Fitting a nanobody to ethanolamine-phosphate cytidylyltransferase

Ethanolamine-phosphate cytidylyltransferase is an enzyme that helps make the membrane lipid phosphatidylethanolamine. The site considered here is a stretch of strand flanked by helices, where hydrophobic side chains and tyrosines lie among several acidic residues and a lysine.

The target sequence: MKTGITFSPFNHLHAGYVKMLEEAKKQCDYLIVGLQTNPHTDQNYKGLASQSLVERYIQLKACKYVDEIVPYITEQDLEDIMRSYQIDVRIIGEEYKGKDFTAKGYCLEKGIDIYYNKTKYTTKN

The starting nanobody: QLQLVESGGGLVQAGGSMRLSCAASRYVYNFYVGWHRQAPGKQRELVAKIQGTSTDYADSVKGRFTISRDNTKNTVYLQMNSLKVEDTAVYYCAAGVFSIIWDYWGQGTQVTVSS

Computed backbone of the complex, before any changes:
Amino acid sequence: MKTGITFSPFNHLHAGYVKMLEEAKKQCDYLIVGLQTNPHTDQNYKGLASQSLVERYIQLKACKYVDEIVPYITEQDLEDIMRSYQIDVRIIGEEYKGKDFTAKGYCLEKGIDIYYNKTKYTTKN
Amino acid sequence: QLQLVESGGGLVQAGGSMRLSCAASRYVYNFYVGWHRQAPGKQRELVAKIQGTSTDYADSVKGRFTISRDNTKNTVYLQMNSLKVEDTAVYYCAAGVFSIIWDYWGQGTQVTVSS
């Protein structure tokens, strides 16, 4: 069983997020979503307020591509999850290609595949 | 899926002590993990919960019960002291992303306090 993981606040689970999760699920047999439970309080430029954790959890749980949800708060929590779960593929947005991100070094060290998800998220779409 | 297995229940005399264990199949530090109990003919009630380093207790068990964890074993404990007959119940370990939505449940362990 190939286990994939992706991390995000998943604020306002719109169609773009759903398409991203669909693409992520194609990379694995079991998709874990790390849900950031204490995101920044700043609003998006387009006036969208952050949803409550309850709202974001309920939306993700209803998404058929999501097999398991794991809460995290800090970047250290993210690293701890990566170390304690048996992860085969880390899925992250294509905009991070060529950039550093939390636990990238761990993935490279342990031979965890990094898949750069082509589906874009924008609050404008 | 996250799985939870309780152990440590049994028979104890009133005034005695008992320690329950909840072994999790995965890292649970950021989940709320709670001990719930259900006495015969009563509704299930939360008695203690832990998330990270934060703990909280029902008034009926404050000062007598202590919830703690060992992250190296992915295990949460309930230390029950000064046990009373009314503490008799099936004790369940549960986990959730929130303290009001418990998505993962163990099978339960019986605690019987005799007078």

Every structure and every effect described here comes from computational prediction, not from measurement. Residues are numbered sequentially along each chain, not by an antibody scheme.

The nanobody initially meets the site mainly through two loops: CDR1, with Arg26, Tyr27, Asn30 and Phe31, and CDR3, with Val97, Phe98 and Asp103. Each step makes a mutation in the best design so far, the incumbent, and is judged against it.

The first step is F31L, in CDR1, and predicted binding is reduced. The binder's Phe31 rests against Val70 and Pro71 on the target's strand, whereas the leucine variant cannot be placed on the target with confidence. Leucine is still hydrophobic, so the loss suggests that the broad, flat shape of the ring matters. The starting design remains the incumbent.

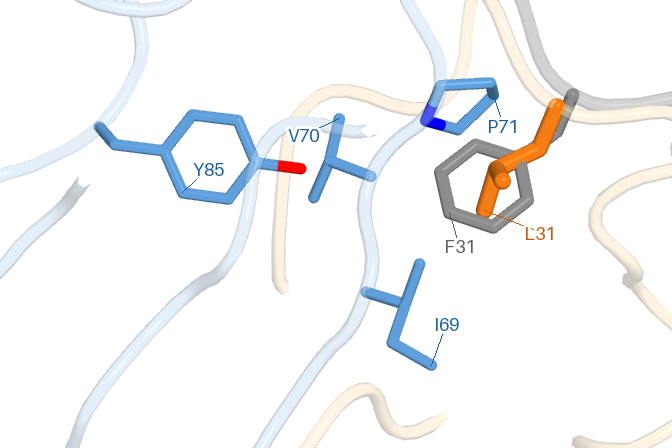
F31L beside target Val70 and Pro71, with the old side chain in gray, the new one in orange and the target's residues in blue. Throughout, dashed lines are the polar contacts of just the one model drawn; a bond that most other predictions lack is treated as absent in the text.

With N30Y, one position earlier in the loop, the modelled interface deteriorates. The binder's Asn30 sits against the target's Pro71, Tyr72 and Asp77. The tyrosine variant has no reliable pose to inspect, but a large ring may simply not fit where a compact amide does.

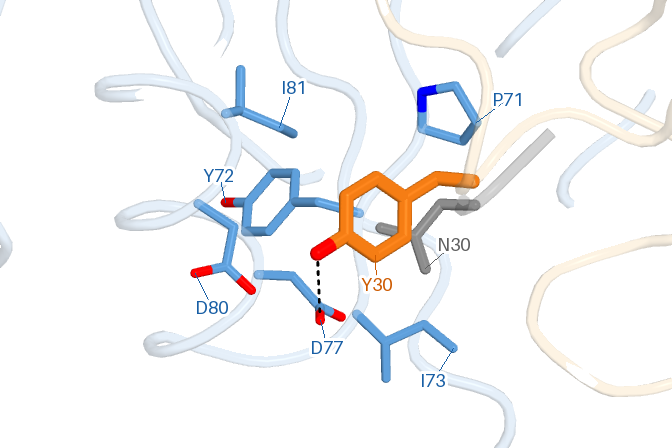
N30Y near target Pro71, Tyr72, Ile73 and Asp77.

Next comes R26F, also in CDR1, which reduces predicted binding. The binder's Arg26 lies along the target's Glu68 and Tyr85 and forms a salt bridge with the glutamate. Phenylalanine gives up that charge pairing while keeping plenty of bulk, in a more rigid form. Either could contribute, and the variant's placement is too uncertain to separate them.

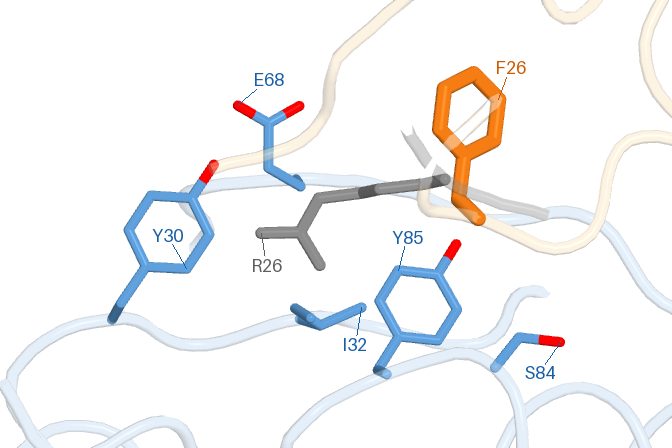
R26F with target Glu68, Ser84 and Tyr85.

The modelled interface deteriorates under Y27K. In CDR1, Tyr27 contacts the target's Asp80 and Ser84 and makes a backbone hydrogen bond to Tyr85. A lysine might look like a natural partner for Asp80, yet no dependable complex emerges. The aromatic surface is probably worth more here than a possible salt bridge.

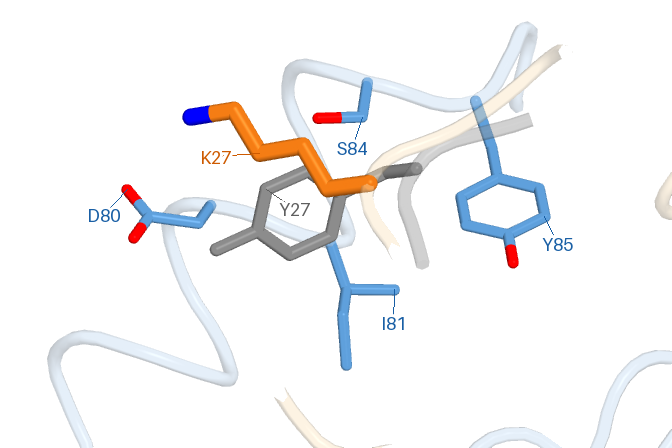
Y27K alongside target Asp80, Ile81, Ser84 and Tyr85.

Over in CDR3, D103I lowers predicted binding. The binder's Asp103 hydrogen bonds to the target's Tyr57, leans against it, and pairs with the charge of Lys61. An isoleucine side chain can make neither polar interaction, a likely reason why this variant finds no convincing position on the target.

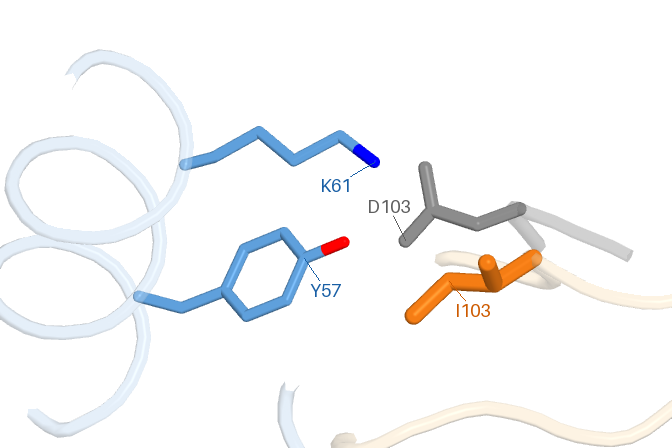
D103I with target Tyr57 and Lys61.

The next step, F31V, also leaves predicted binding reduced. Valine is short and branches close to the backbone, so it may be unable to cover the target's Val70 and Pro71 as the binder's Phe31 does. The prediction gives no trustworthy picture of its contacts.

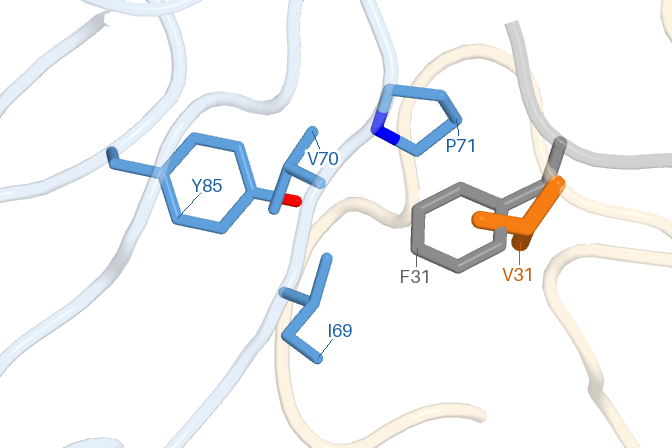
F31V next to target Ile69, Val70 and Pro71.

At the same position, F31Y makes the modelled interface deteriorate. Tyrosine retains the ring that meets the target's Val70 and Pro71 and adds only a hydroxyl, yet the binder's placement becomes uncertain. Perhaps there is no room for that group, or no partner to repay the cost of burying it. The incumbent is still the starting design.

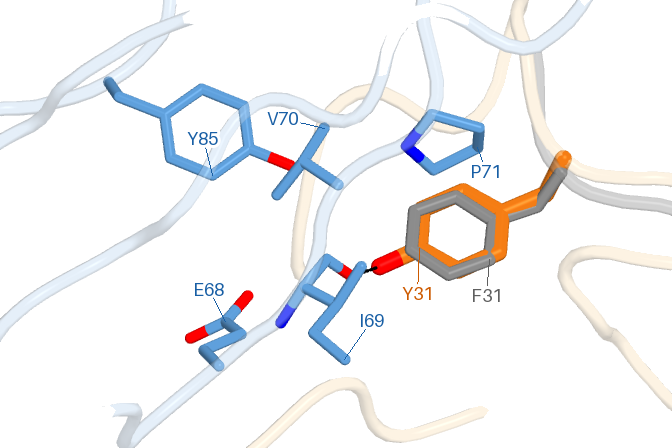
F31Y near target Glu68, Val70, Pro71 and Tyr85.

With R26A, the modelled interface improves greatly. The arginine's salt bridge to the target's Glu68 disappears, and the alanine nestles against Ser84 and Tyr85. Glu68 now makes backbone hydrogen bonds with the binder's framework residues Gln1 and Leu2. The binder's Tyr27 gains a hydrogen bond to the target's Asp77, while giving up its contact with Ser84 and its backbone bond to Tyr85. In CDR3, Asp103 stops leaning on the target's Tyr57 but keeps its polar interactions.

A plausible reading is that a small side chain lets CDR1 and the start of the chain settle differently, which more than pays for the lost salt bridge. R26A is carried forward in the new incumbent.

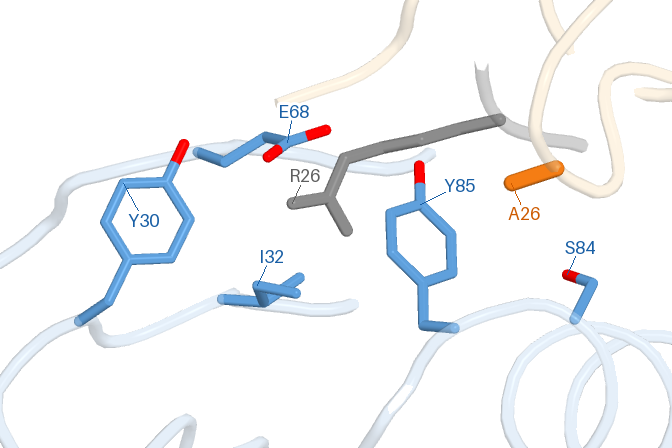
R26A with target Glu68, Ser84 and Tyr85.

From there, A26D sharply reduces predicted binding. Alanine's fit against the target's Ser84 and Tyr85 gives way to a complex that cannot be modelled with confidence. Aspartate is fairly small, but its charge is costly to bury and may be repelled by the target's nearby Glu68.

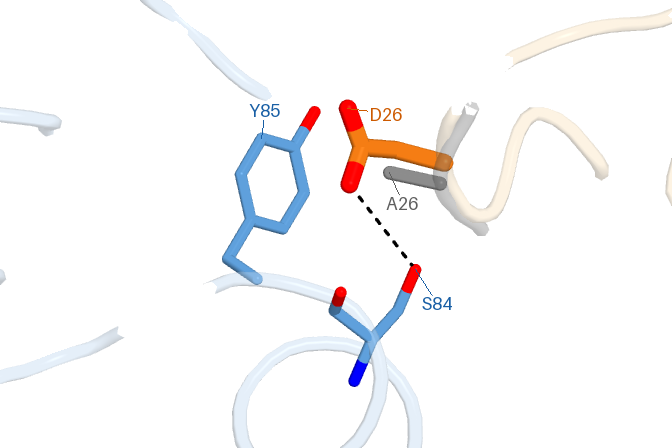
A26D beside target Ser84 and Tyr85.

A26M likewise brings a large deterioration in the modelled interface. Methionine is uncharged and flexible, yet no clear arrangement replaces the alanine's contacts with the target's Ser84 and Tyr85. Taken with arginine, phenylalanine and aspartate, this points to limited space at binder position 26. Ala26 stays.

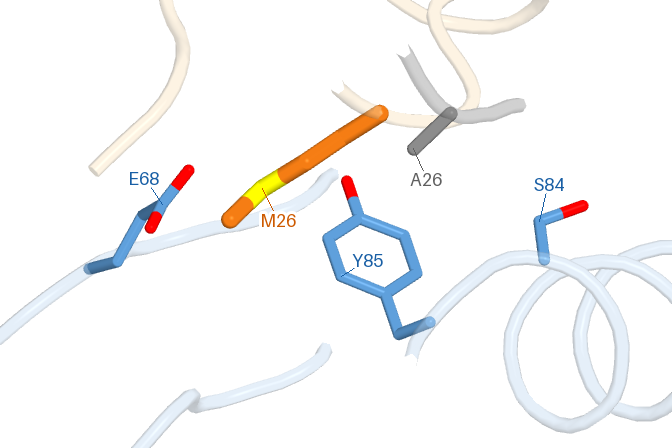
A26M near target Glu68, Ser84 and Tyr85.

In CDR3, I101Y leaves predicted binding essentially unchanged. The incumbent's Ile101 touches the target's Tyr57, whereas the tyrosine makes no lasting contact, and the backbone hydrogen bond between binder Gln1 and target Glu68 also goes. Neither interaction appears to be essential. The mutation is not kept.

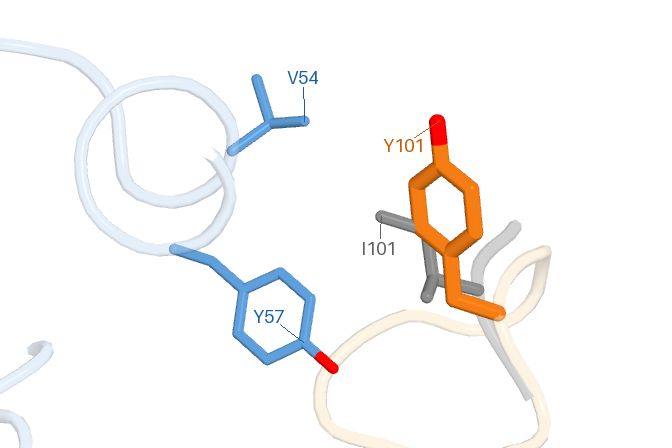
I101Y with target Val54 and Tyr57.

F31L now returns on the Ala26 background, and predicted binding is greatly reduced. Once again, removing the ring that lies on the target's Val70 and Pro71 leaves no reliable pose. The drop may be larger than before because this incumbent has more to lose, and the gain at position 26 evidently does not make the binder's Phe31 dispensable.

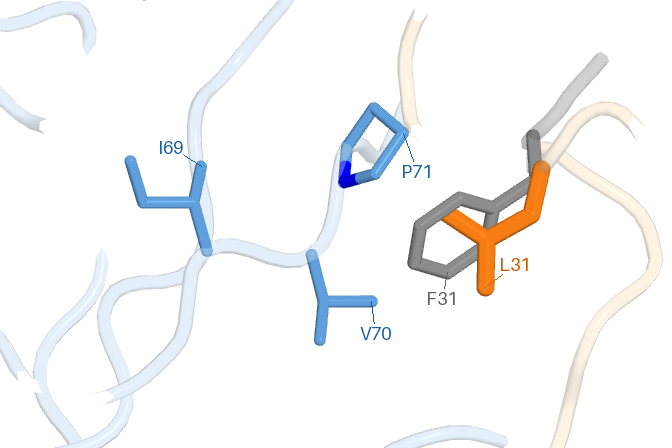
F31L alongside target Ile69, Val70 and Pro71.

The following step, I100F in CDR3, improves the modelled interface. Ile100 has no consistent contact with the target, and the phenylalanine only grazes the target's Val54, while the backbone bond from binder Gln1 to target Glu68 is lost. These contacts do not really explain the gain, though an effect on the loop's shape is possible. I100F joins R26A in the incumbent.

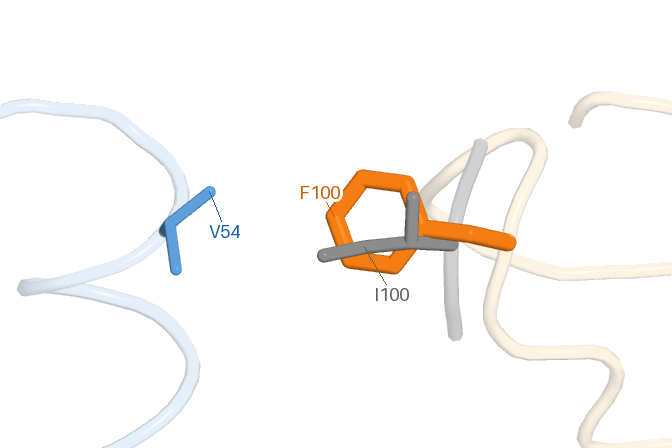
I100F near target Val54.

Predicted binding is improved by F98I, in the same loop. The old and new side chains meet the same helical patch of the target, made of Leu53, Val54 and Tyr57. The difference appears next door, where the binder's Val97 gains contact with the target's Ile69. The smaller isoleucine may let the loop sit more snugly while still covering the hydrophobic patch. The incumbent takes on F98I.

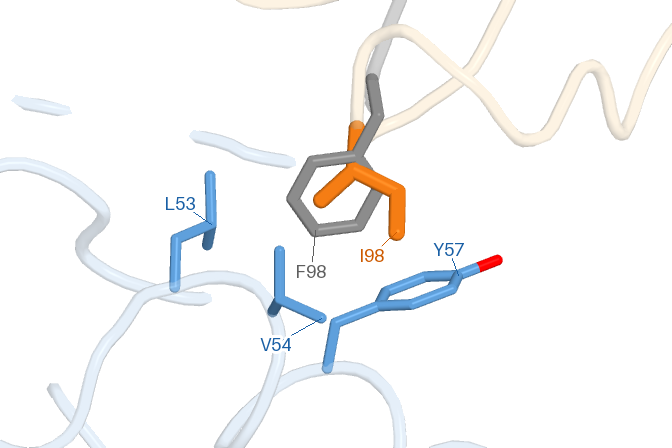
F98I with target Leu53, Val54 and Tyr57.

After D103E, the modelled interface is about as good as before. Glutamate preserves the hydrogen bond to the target's Tyr57 and the salt bridge with Lys61, and adds some packing against the tyrosine to no clear benefit. Set beside the isoleucine result, this suggests that the carboxylate matters more than the length of the chain carrying it. The incumbent keeps Asp103.

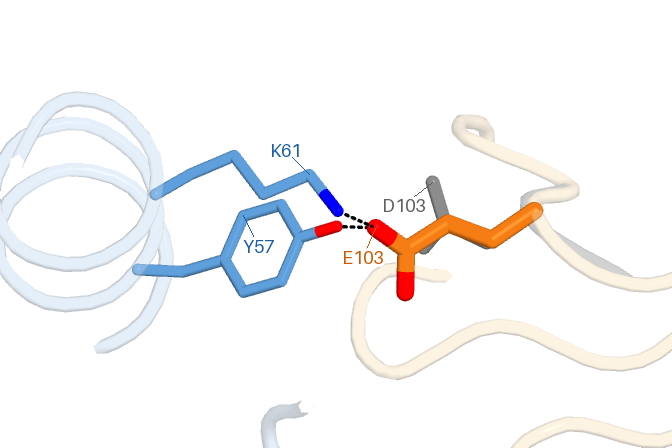
D103E beside target Tyr57 and Lys61.

Back in CDR1, N30L reduces predicted binding. In the incumbent, Asn30 fits against the target's Pro71, Tyr72 and Ile73 and hydrogen bonds to Asp77. Leucine, similar in size, touches all of these but cannot make the hydrogen bond. That loss is the likely cause, and a contact gained between binder Ile101 and target Tyr57 does not make up for it. Asn30 is retained.

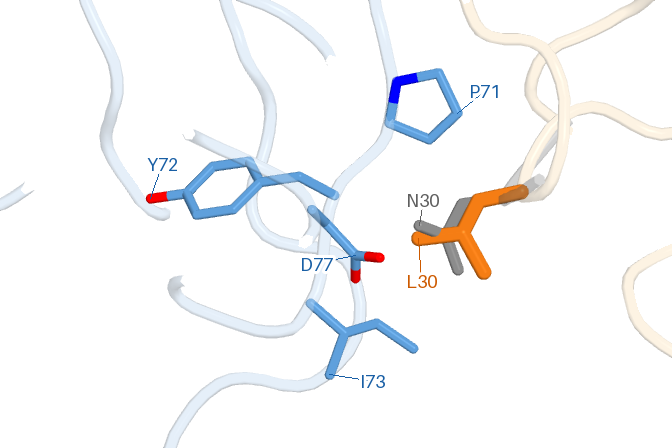
N30L with target Pro71, Tyr72, Ile73 and Asp77.

The best design of the series is R26A/F98I/I100F. Its interface is modelled with confidence, and its predicted binding is greatly improved over the start.

Its sequence: QLQLVESGGGLVQAGGSMRLSCAASAYVYNFYVGWHRQAPGKQRELVAKIQGTSTDYADSVKGRFTISRDNTKNTVYLQMNSLKVEDTAVYYCAAGVISFIWDYWGQGTQVTVSS

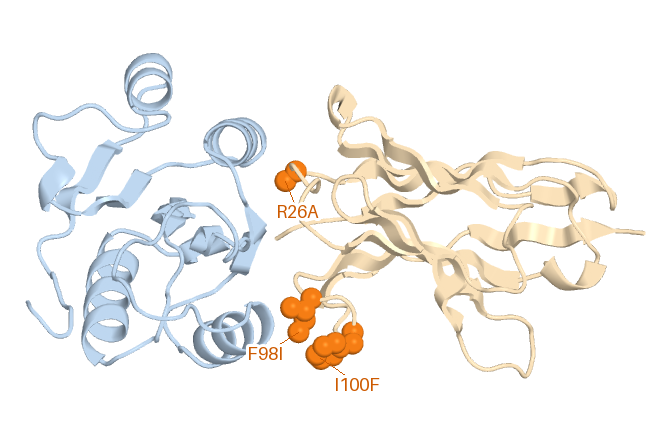
The whole final complex, with the target in pale blue, the binder in pale orange and the side chains changed by R26A/F98I/I100F as orange spheres.

The predictions favor a binder that covers this target's hydrophobic strand and helix surfaces while meeting the neighboring charges with well-placed polar groups. In CDR1, that means a tiny, uncharged side chain such as alanine at position 26, against the target's Ser84 and Tyr85. Tyrosine at 27 and asparagine at 30 each combine close packing with a hydrogen bond to the target's Asp77. Position 31 favors phenylalanine over the target's Val70 and Pro71, and the framework's Leu2 adds a backbone hydrogen bond to the target's Glu68.

In CDR3, the predictions favor compact hydrophobic residues, with Val97 against the target's Tyr57, Ile69 and Pro71, and Ile98 against Leu53, Val54 and Tyr57. Binder position 103 suits either aspartate or glutamate, to engage the target's Tyr57 and Lys61. Phenylalanine is preferred to isoleucine at binder position 100 for unclear reasons, while 101 accepts isoleucine or tyrosine.

The binder changes they argue against are bulk or charge at 26, lysine at 27, a large ring or a nonpolar side chain at 30, even close relatives of phenylalanine at 31, and loss of the acid at 103. At this site, a side chain that leaves its neighbors room to fit can be worth more to predicted binding than one that makes an attractive contact of its own.